A threonine in a surface loop offers both its hydroxyl and its backbone for hydrogen bonding, right beside a broad patch of hydrophobic side chains. This is our site, on a methyltransferase domain-containing protein from Pseudonocardiaceae, and we approach it with a two-helix minibinder of 70 residues. Every structure and binding effect here comes from computation, and none from measurement.

The target: MMATTYERRLRRGRRCWDLASATYYRGLERMLAPLNELALKHLELEPGERVIDIGCGTGAGLAVWRDAVGPDGSVLGVDYSPRMLTRAQRVTEAHGWPNVRLQRADIARDSLGDNEFDAAVALSSLSATPDVRAAVEIAHAALRPGGRILVFDMRLIVTGHVFKRAAIRLGRATYRATAGFAGADVIHELQRTFATVAPAFPSGEFGTTISFALAIK

The starting binder: MTEEEKKILFKIFVSFFDFFQKDFKKQYMEIIKAHKGDKGLEKPEKDLKEFLKGLKAIFKIALKEYIEKL

The two are predicted to dock like this:
């Protein structure tokens, strides 16, 4: 999802873009890897639960979710990129999990279900869509009442003194024009849509450059 | 905009990204350290550095395109 949308917006300067994209995606995958186990601690998945991985990429988290929910639960991984899903499919086939499914979806347009999941995880996927509000609403709809989502994402907020605010606004305008970033704050959209939203940071406060939060429907 | 003004604007936006990058690194490492303790932080920090390097490269390409249209 995130990678495909971003690539469509940044096709100019193809040689430099191709190299930068490869570096970015390798770095993103590696940076997110320890967050799968961390997300498990925050979500507190139980055997038998139904979990959705929103923007599952190459499937690096699938084993973590599958092991936590066990054979009587289920895992759905969604991503927009057929290339990512091909790699994720190889992970599921190598393990022989009958209760792990993959689905191609635009998380800002396509329904992910209605009250079907106990838990969701979104690692660097919500902020990368052109319509963060729609993506948050779709994720919310997919969860049962009392279900929860853990989010990790980049955060750009307008705070502080005039110089910081001007710099953030200029950065948002540039990012919006070139990368499709809608400028919406994932934390704000979670707070608008979910019954409770709590920071997942050790400090108990929301971050300025990272959205890291647990939200409950 | 003149070419000189475009160069100045480019530098201002890159400085914004450097500020973001520094704060992002601080917050990410806070998260990882709280969960992993003081050991095993070299790999996460190296992987974060690669991520931010890639993000900066994409940001600069996009920024150059944006400013050229001004």
């Amino acid at each position: 999802m995130m990678a495909t949308t971003y690539e469509r917006r940044l096709r100019r300067g193809r040689r430099c873009w191709d190299l930068a994209s490869a570096t970015y995606y390798r770095g993103l995958e590696r940076m997110l890897a320890p967050l799968n186990e961390l997300a498990l601690k925050h979500l507190e998945l139980e055997p038998g639960e139904r979990v959705i991985d929103i923007g599952c990429g190459t499937g690096a988290g699938l084993a973590v979710w599958r092991d936590a929910v066990g054979p009587d639960g289920s895992v759905l991984g969604v991503d927009y990129s057929p290339r990512m899903l091909t790699r994720a499919q190889r992970v599921t086939e190598a393990h022989g999990w009958p209760n792990v499914r993959l689905q191609r979806a635009d998380i800002a347009r396509d329904s992910l279900g209605d009250n079907e999941f106990d838990a969701a995880v979104a690692l660097s996927s919500l902020s990368a869509t052109p319509d963060v509000r729609a993506a948050v609403e779709i994720a919310h709809a997919a969860l049962r009442p009392g279900g929860r989502i853990l989010v990790f994402d980049m955060r750009l907020i307008v705070t502080g003194h005039v110089f910081k605010r001007a710099a953030i606004r200029l950065g948002r305008a540039t990012y919006r024009a070139t990368a499709g970033f809608a400028g919406a704050d994932v934390i704000h959209e979670l707070q608008r849509t979910f019954a409770t939203v709590a920071p997942a940071f050790p400090s108990g406060e929301f971050g300025t450059t990272i959205s890291f939060a647990l939200a409950i429907k | 905009m003149t070419e000189e003004e475009k160069k100045i604007l480019f530098k201002i936006f890159v400085s914004f990204f450097d500020f973001f990058q520094k704060d992002f690194k601080k917050q990410y490492m806070e998260i990882i350290k709280a969960h992993k303790g003081d050991k095993g932080l070299e790999k996460p920090e190296k992987d974060l550095k690669e991520f931010l390097k890639g993000l900066k490269a994409i940001f600069k390409i996009a920024l150059k395109e944006y400013i050229e249209k001004l």

Substitutions are always in the binder, and each candidate is compared with the parent sequence, our best design so far.

## Candidate 1

Carrying p.Phe13Ala/p.Phe20Leu/p.Ile31Val/p.Glu65Val, the binder is predicted to bind less readily. Ala13 nearly loses hold of target Leu170, and Leu20 gives up target Met154 and Thr209. Val31 trades target Phe152 and Ile210 for Leu38, while position 65 stays off the interface. Smaller side chains probably fill this hydrophobic surface less well.

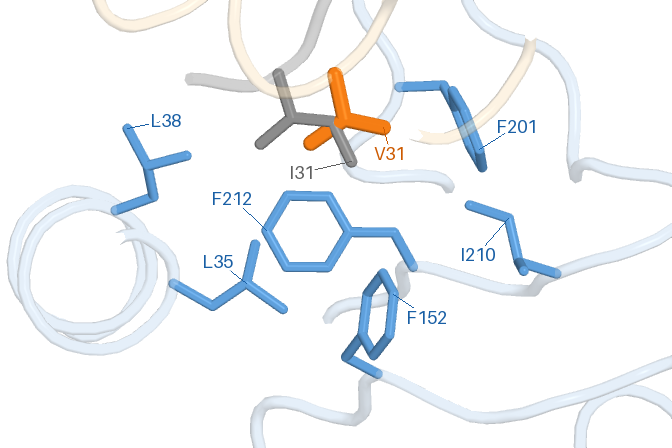
Here is p.Ile31Val near target Phe152, Phe201 and Ile210, with the old side chain gray, the new one orange and target residues blue. These views use one predicted model apiece and draw its polar contacts as dashes; a bond that most other predictions lack is treated as absent in the text.

## Candidate 2

The predicted effect of p.Gln27Tyr/p.Glu50Asp is strongly detrimental, with no reliable placement of the binder. In the parent, Glu50 has no steady partner, but Gln27 hydrogen-bonds to the backbone of target Thr208, Thr209 and Ile210 and to both threonine side chains. An amide both donates and accepts hydrogen bonds, and a bulky phenol is unlikely to reproduce that network.

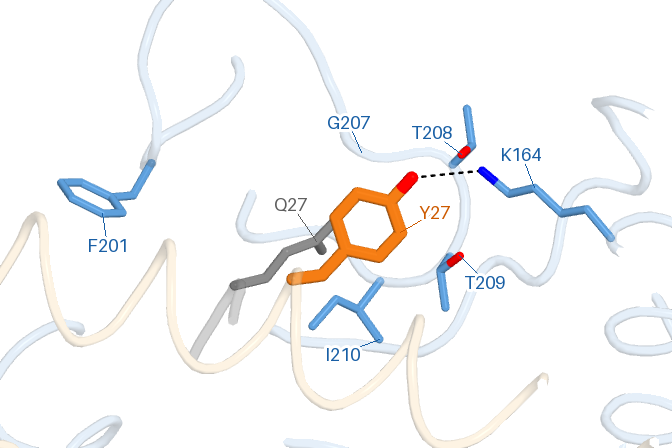
We see p.Gln27Tyr beside target Thr208, Thr209 and Ile210.

## Candidate 3

With p.Tyr28Lys/p.His35Leu/p.Ile58Phe/p.Ile61Trp included, the binder is expected to underperform the parent badly, and its position is uncertain. Binder Tyr28 normally hydrogen-bonds to the backbone of target Met31 and lies against Leu35 and Phe152; lysine brings a charge there. On the second helix, larger rings may crowd target Cys16, Trp17 and Ala20. We cannot separate these effects.

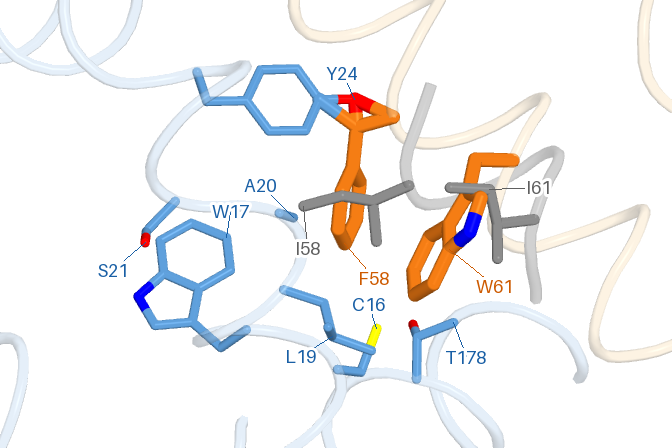
This view shows p.Ile58Phe/p.Ile61Trp with target Cys16, Trp17, Ala20 and Tyr24.

## Candidate 4

Given p.Lys36Phe/p.Ile58Leu, the binder is modelled to bind more readily. Lys36 has no steady contact, whereas Phe36 rests on target Pro34, a good nonpolar partner for a ring. Leu58 keeps target Trp17, Ala20 and Tyr24 and adds Ser21. Either could explain the gain, and both enter the parent sequence.

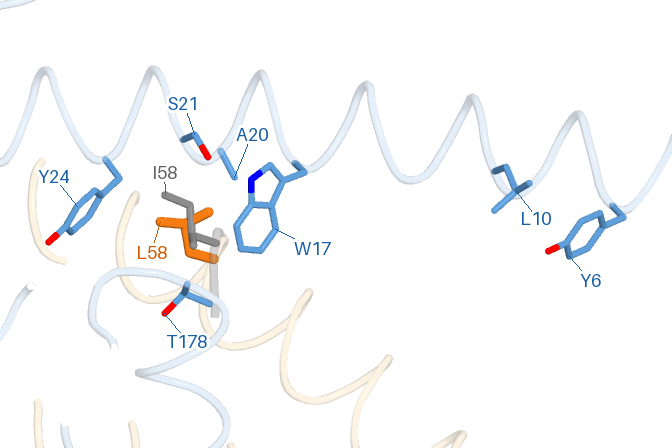
Here p.Ile58Leu faces target Trp17, Ala20, Ser21 and Tyr24.

## Candidate 5

The computed effect of p.Gln27Leu/p.Phe36Tyr/p.Phe51Gln/p.Leu58Lys is severely unfavorable, and no dependable complex emerges. Leucine cannot form the side-chain hydrogen bonds of binder Gln27. Meanwhile Phe51, which covers target Tyr24, Leu28 and Met31, turns polar, and position 58 gains a charge. The chemistry seems mismatched in both directions.

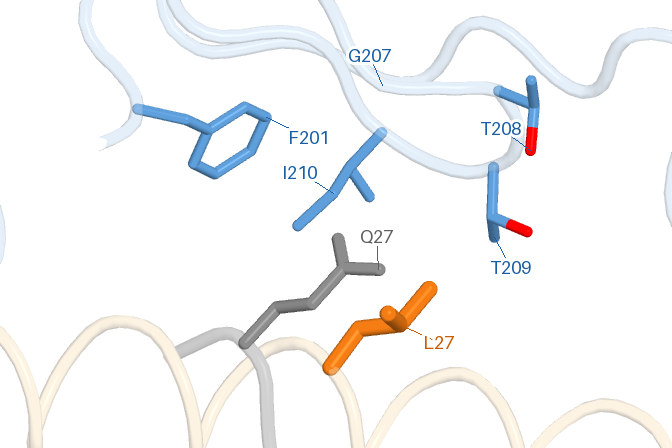
We see p.Gln27Leu next to target Phe201, Thr208 and Thr209.

## Candidate 6

As long as it carries p.Asp23Tyr/p.Glu30Ala/p.Leu48Phe/p.Leu58Trp, the binder is predicted to trail the parent. Tyr23 loses the aspartate's bond to target Thr208, and Ala30 lets go of target Pro202 and Ser203. Trp58 leaves target Trp17 and Tyr24 for Cys16 and Ala179, perhaps too large for the original spot. Phe48 meets target Met31 more fully, without rescuing the set.

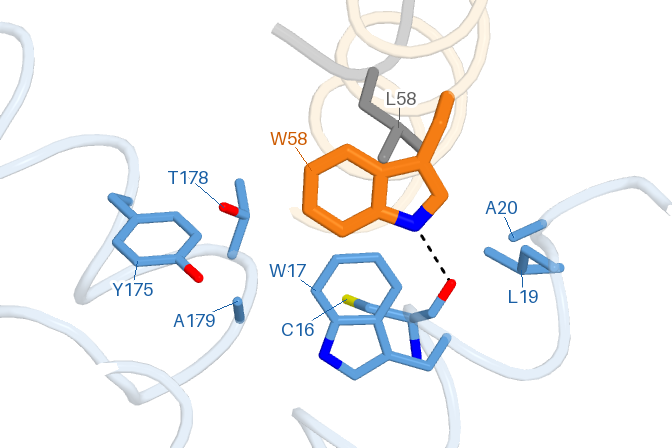
This is p.Leu58Trp among target Cys16, Trp17, Ala20 and Ala179.

## Candidate 7

Bearing p.Phe13Leu/p.Phe24Trp/p.Gln27Asn/p.Ile61Leu, the binder is expected to bind far less readily. Leu13 retains target Leu170 and Trp24 widens its contacts, but Leu61 leaves target Cys16 and Trp17. Asn27 keeps a hydrogen bond only to target Thr209. Being one carbon shorter than glutamine, it probably cannot reach the rest of the loop.

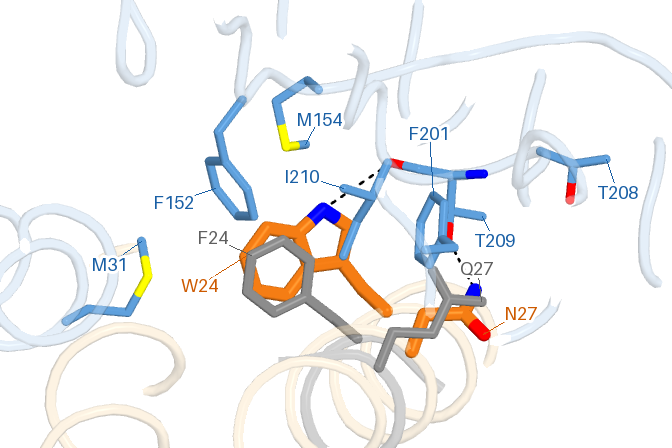
Here p.Phe24Trp/p.Gln27Asn appears with target Met154, Thr209 and Ile210.

## Candidate 8

The modelled effect of p.Phe19Ser/p.Tyr28His is a large loss. Phe19 only grazes the target, and Ser19 finds target Phe163. His28 still lies against target Met31 and Phe152 but lacks tyrosine's hydrogen bond to the Met31 backbone. Some binder bonds to target Thr208 and Thr209 also vanish, so the missing hydroxyl is a plausible cause, though unproven.

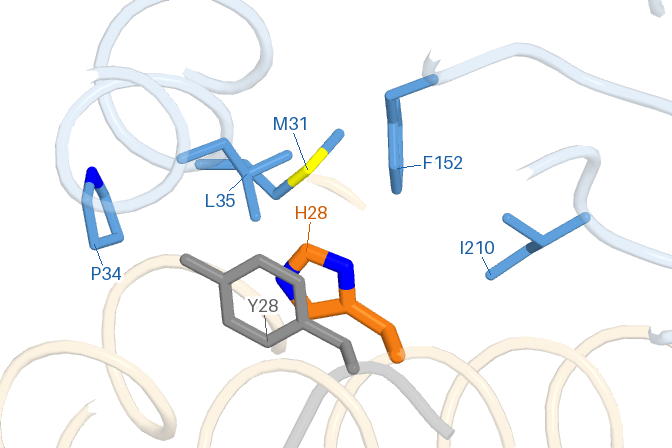
We see p.Tyr28His against target Met31, Leu35 and Phe152.

## Candidate 9

With p.Phe24Lys/p.Ala57Glu, the binder should fall far behind the parent, by prediction, and it has no trustworthy pose. Binder Phe24 sits against target Met154, Thr209 and Ile210, where burying a lysine would likely be costly. Glu57 adds another charge where alanine only brushes target Ala20.

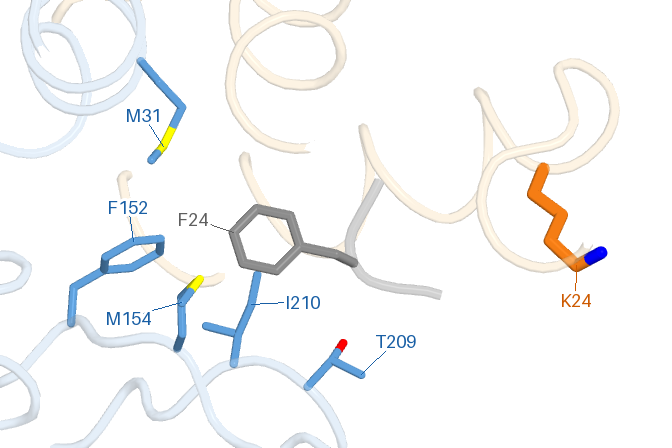
Laid onto the parent's pose, p.Phe24Lys is shown with target Met154, Thr209 and Ile210.

## Candidate 10

Altered by p.Ile31Val/p.Ile61Thr, the binder is predicted to bind less readily. Val31 again gains target Leu38 but loses Phe152 and Ile210, while Thr61 drops target Cys16 and Trp17. A salt bridge appears between binder Glu50 and target Arg30, apparently too little to repay the lost hydrophobic contact.

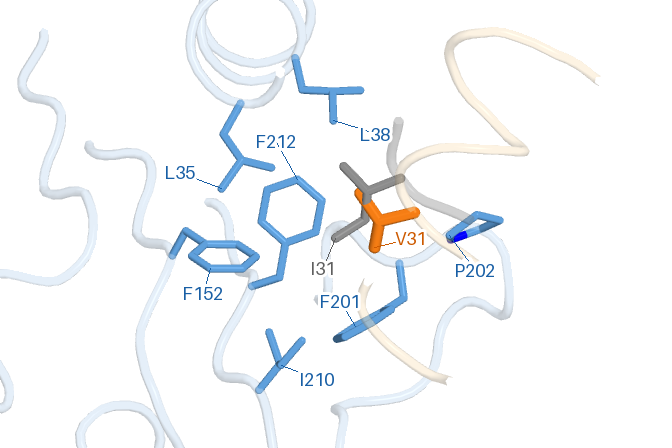
This view places p.Ile31Val among target Leu38, Phe152, Phe201 and Phe212.

## Candidate 11

The predicted effect of p.Ile12Glu/p.Phe20Trp/p.Asp23Gln/p.Ile61Met is favorable. Position 12, previously without a partner, forms a salt bridge with target Arg165. Trp20 keeps phenylalanine's contacts and hydrogen-bonds to the backbone of target Arg155, something a phenyl ring cannot do. Met61 retains target Cys16 and Trp17, while Gln23 gives up its predecessor's bonds to the target threonines.

The binder also shifts, moving its Phe13 from target Leu170 to Val158 and Phe181. No substitution can claim the gain alone, and all four join the parent sequence.

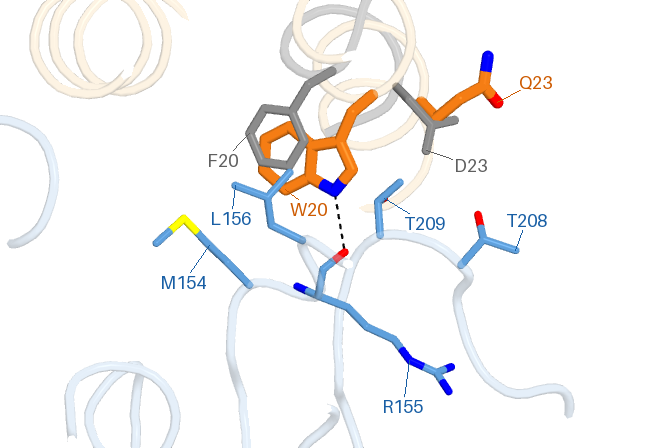
Here is p.Phe20Trp/p.Asp23Gln beside target Met154, Arg155, Leu156 and Thr209.

## Candidate 12

Once p.Glu5Arg/p.Leu9Val/p.Tyr28Gln/p.Leu48Ile is included, the binder is expected to underperform the parent greatly, with no credible docking. Glu5 touches target Leu170, and Leu9 and Leu48 make only glancing contacts. That leaves binder Tyr28 as the leading suspect, since glutamine lacks its ring and its reach toward the target Met31 backbone.

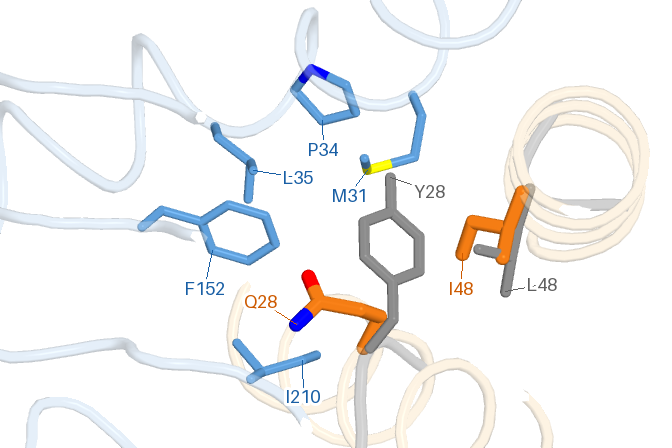
Overlaid on the parent's pose, p.Tyr28Gln/p.Leu48Ile is drawn with target Met31, Leu35 and Phe152.

## Candidate 13

Carrying p.Gln27Arg/p.Ile31Phe/p.Ala34Met/p.Leu55Lys, the binder is computed to bind much less readily. Phe31 stays in the target's aromatic cluster and Met34 keeps target Pro202. Lys55 bonds to the backbone of target Ala179, though it puts a charge beside Tyr24 and Met154. Arg27 loses all of glutamine's hydrogen bonds, which is probably the larger problem.

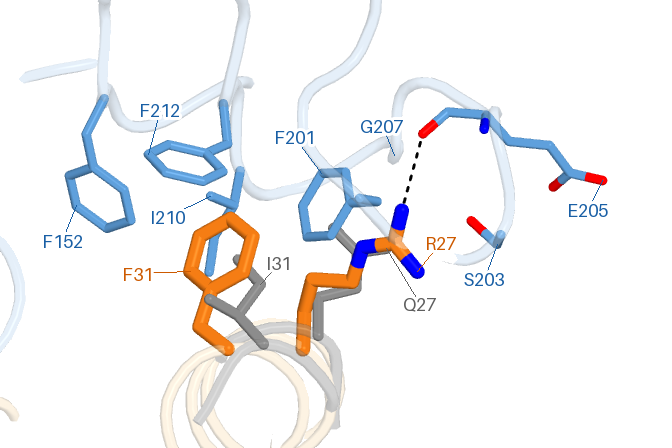
We see p.Gln27Arg/p.Ile31Phe with target Phe152, Phe201, Ile210 and Phe212.

## Candidate 14

The modelled effect of p.Trp20Phe/p.Leu48Lys/p.Phe51Trp/p.Leu55Ile is strongly detrimental. Phe20 forfeits the bond to target Arg155, and Lys48 has no steady contact. Trp51 loses target Tyr24 and Met154, Ile55 also loses Met154, and the binder shifts. Earlier parents manage with Phe20, which suggests that the second helix's fit matters here too.

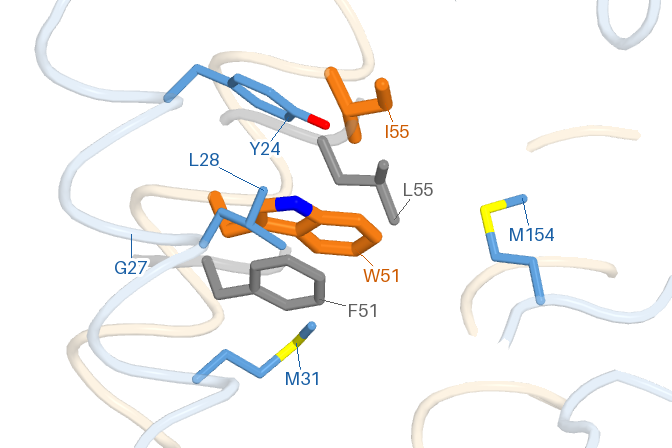
This is p.Phe51Trp/p.Leu55Ile near target Tyr24, Leu28, Met31 and Met154.

## Candidate 15

With p.Glu30Asp/p.His35Tyr/p.Leu58Asp/p.Leu70Met in place, the binder is predicted to lag the parent. Asp30 remains marginal, Tyr35 keeps target Leu38 but loses Lys41, and Met70 leaves target Ala177 as the pose shifts. Asp58 abandons target Trp17 and Ala20 and hardly reaches Tyr24. A short carboxylate seems ill suited to that nonpolar patch.

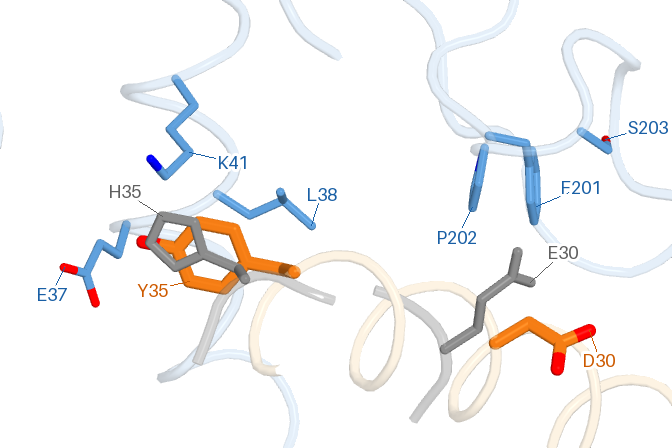
Here p.His35Tyr/p.Glu30Asp is shown with target Leu38, Lys41 and Pro202.

## Candidate 16

Given p.His35Tyr/p.Tyr66Arg, the binder is expected to bind about as before. Tyr35 now adds target Pro202 and hydrogen bonds to His42 and the Ala200 backbone. Arg66 keeps target Gly180 and Phe181 but loses tyrosine's bonds to the backbone of Arg176 and Ala177. These changes may cancel, or both may matter little. The parent stays.

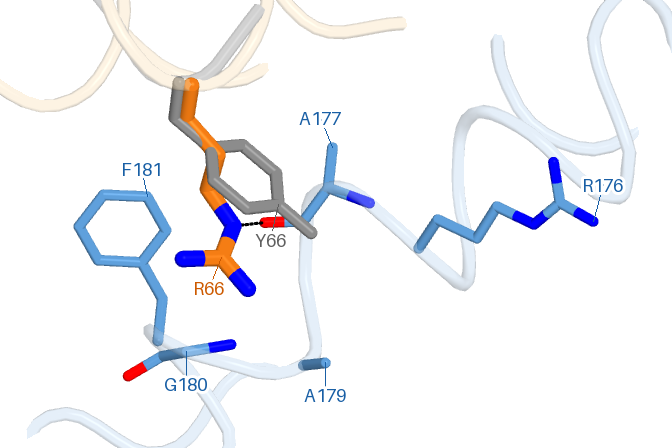
We see p.Tyr66Arg beside target Arg176, Ala177, Gly180 and Phe181.

## Candidate 17

The predicted effect of p.His35Tyr/p.Asp47Asn is neutral, so the parent stays again. Tyr35 makes the same extra bonds, Asn47 still touches target Arg30, and binder Glu50 forms a salt bridge with that arginine. The contacts do not explain why these additions bring no gain.

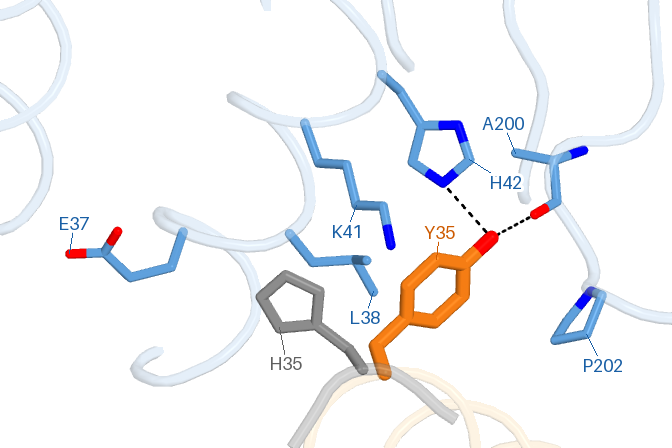
This view shows p.His35Tyr with target Leu38, Lys41, His42 and Ala200.

## The resulting design

Our best design is candidate 11, which combines p.Ile12Glu/p.Phe20Trp/p.Asp23Gln/p.Ile61Met with the earlier p.Lys36Phe/p.Ile58Leu. It is predicted to bind better than the start, through a confidently modelled interface.

Its sequence: MTEEEKKILFKEFVSFFDFWQKQFKKQYMEIIKAHFGDKGLEKPEKDLKEFLKGLKALFKMALKEYIEKL

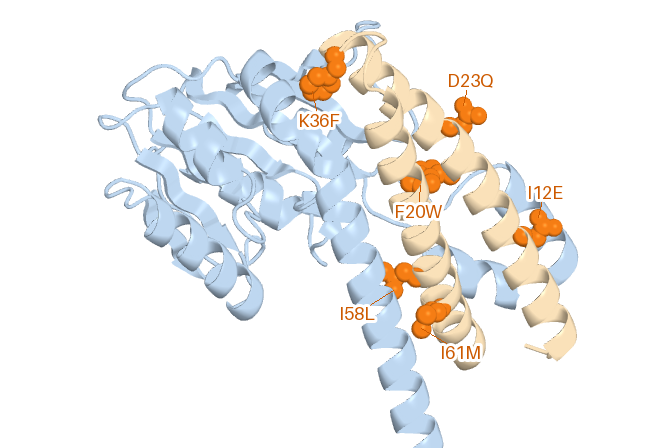
The whole final complex shows the target in pale blue, the binder in pale orange and side chains that differ from the start as orange spheres.

## What this target wants

The predictions favor glutamine at binder position 27, bonded to the target loop around Thr209, and tyrosine at 28, bonded to the target Met31 backbone. Every candidate that replaces either fares far worse, although always with other substitutions present.

Around them, the predictions favor well-fitted hydrophobic side chains. On the binder, Phe24 and Phe51 cover target Met154, Ile31 meets target Phe201 and Phe212, and Leu55, Leu58 and Met61 line the target helix from Cys16 to Tyr24. The improved designs also have Trp20 for a backbone bond, Glu12 opposite target Arg165 and Phe36 over target Pro34, though none is tested alone.

They argue against charges at binder positions 24, 28, 55 and 58, smaller side chains at 31 and 61, and larger rings at 51 and 58. Positions 35, 47 and 66 look more forgiving, but extra contacts there need not improve predicted binding.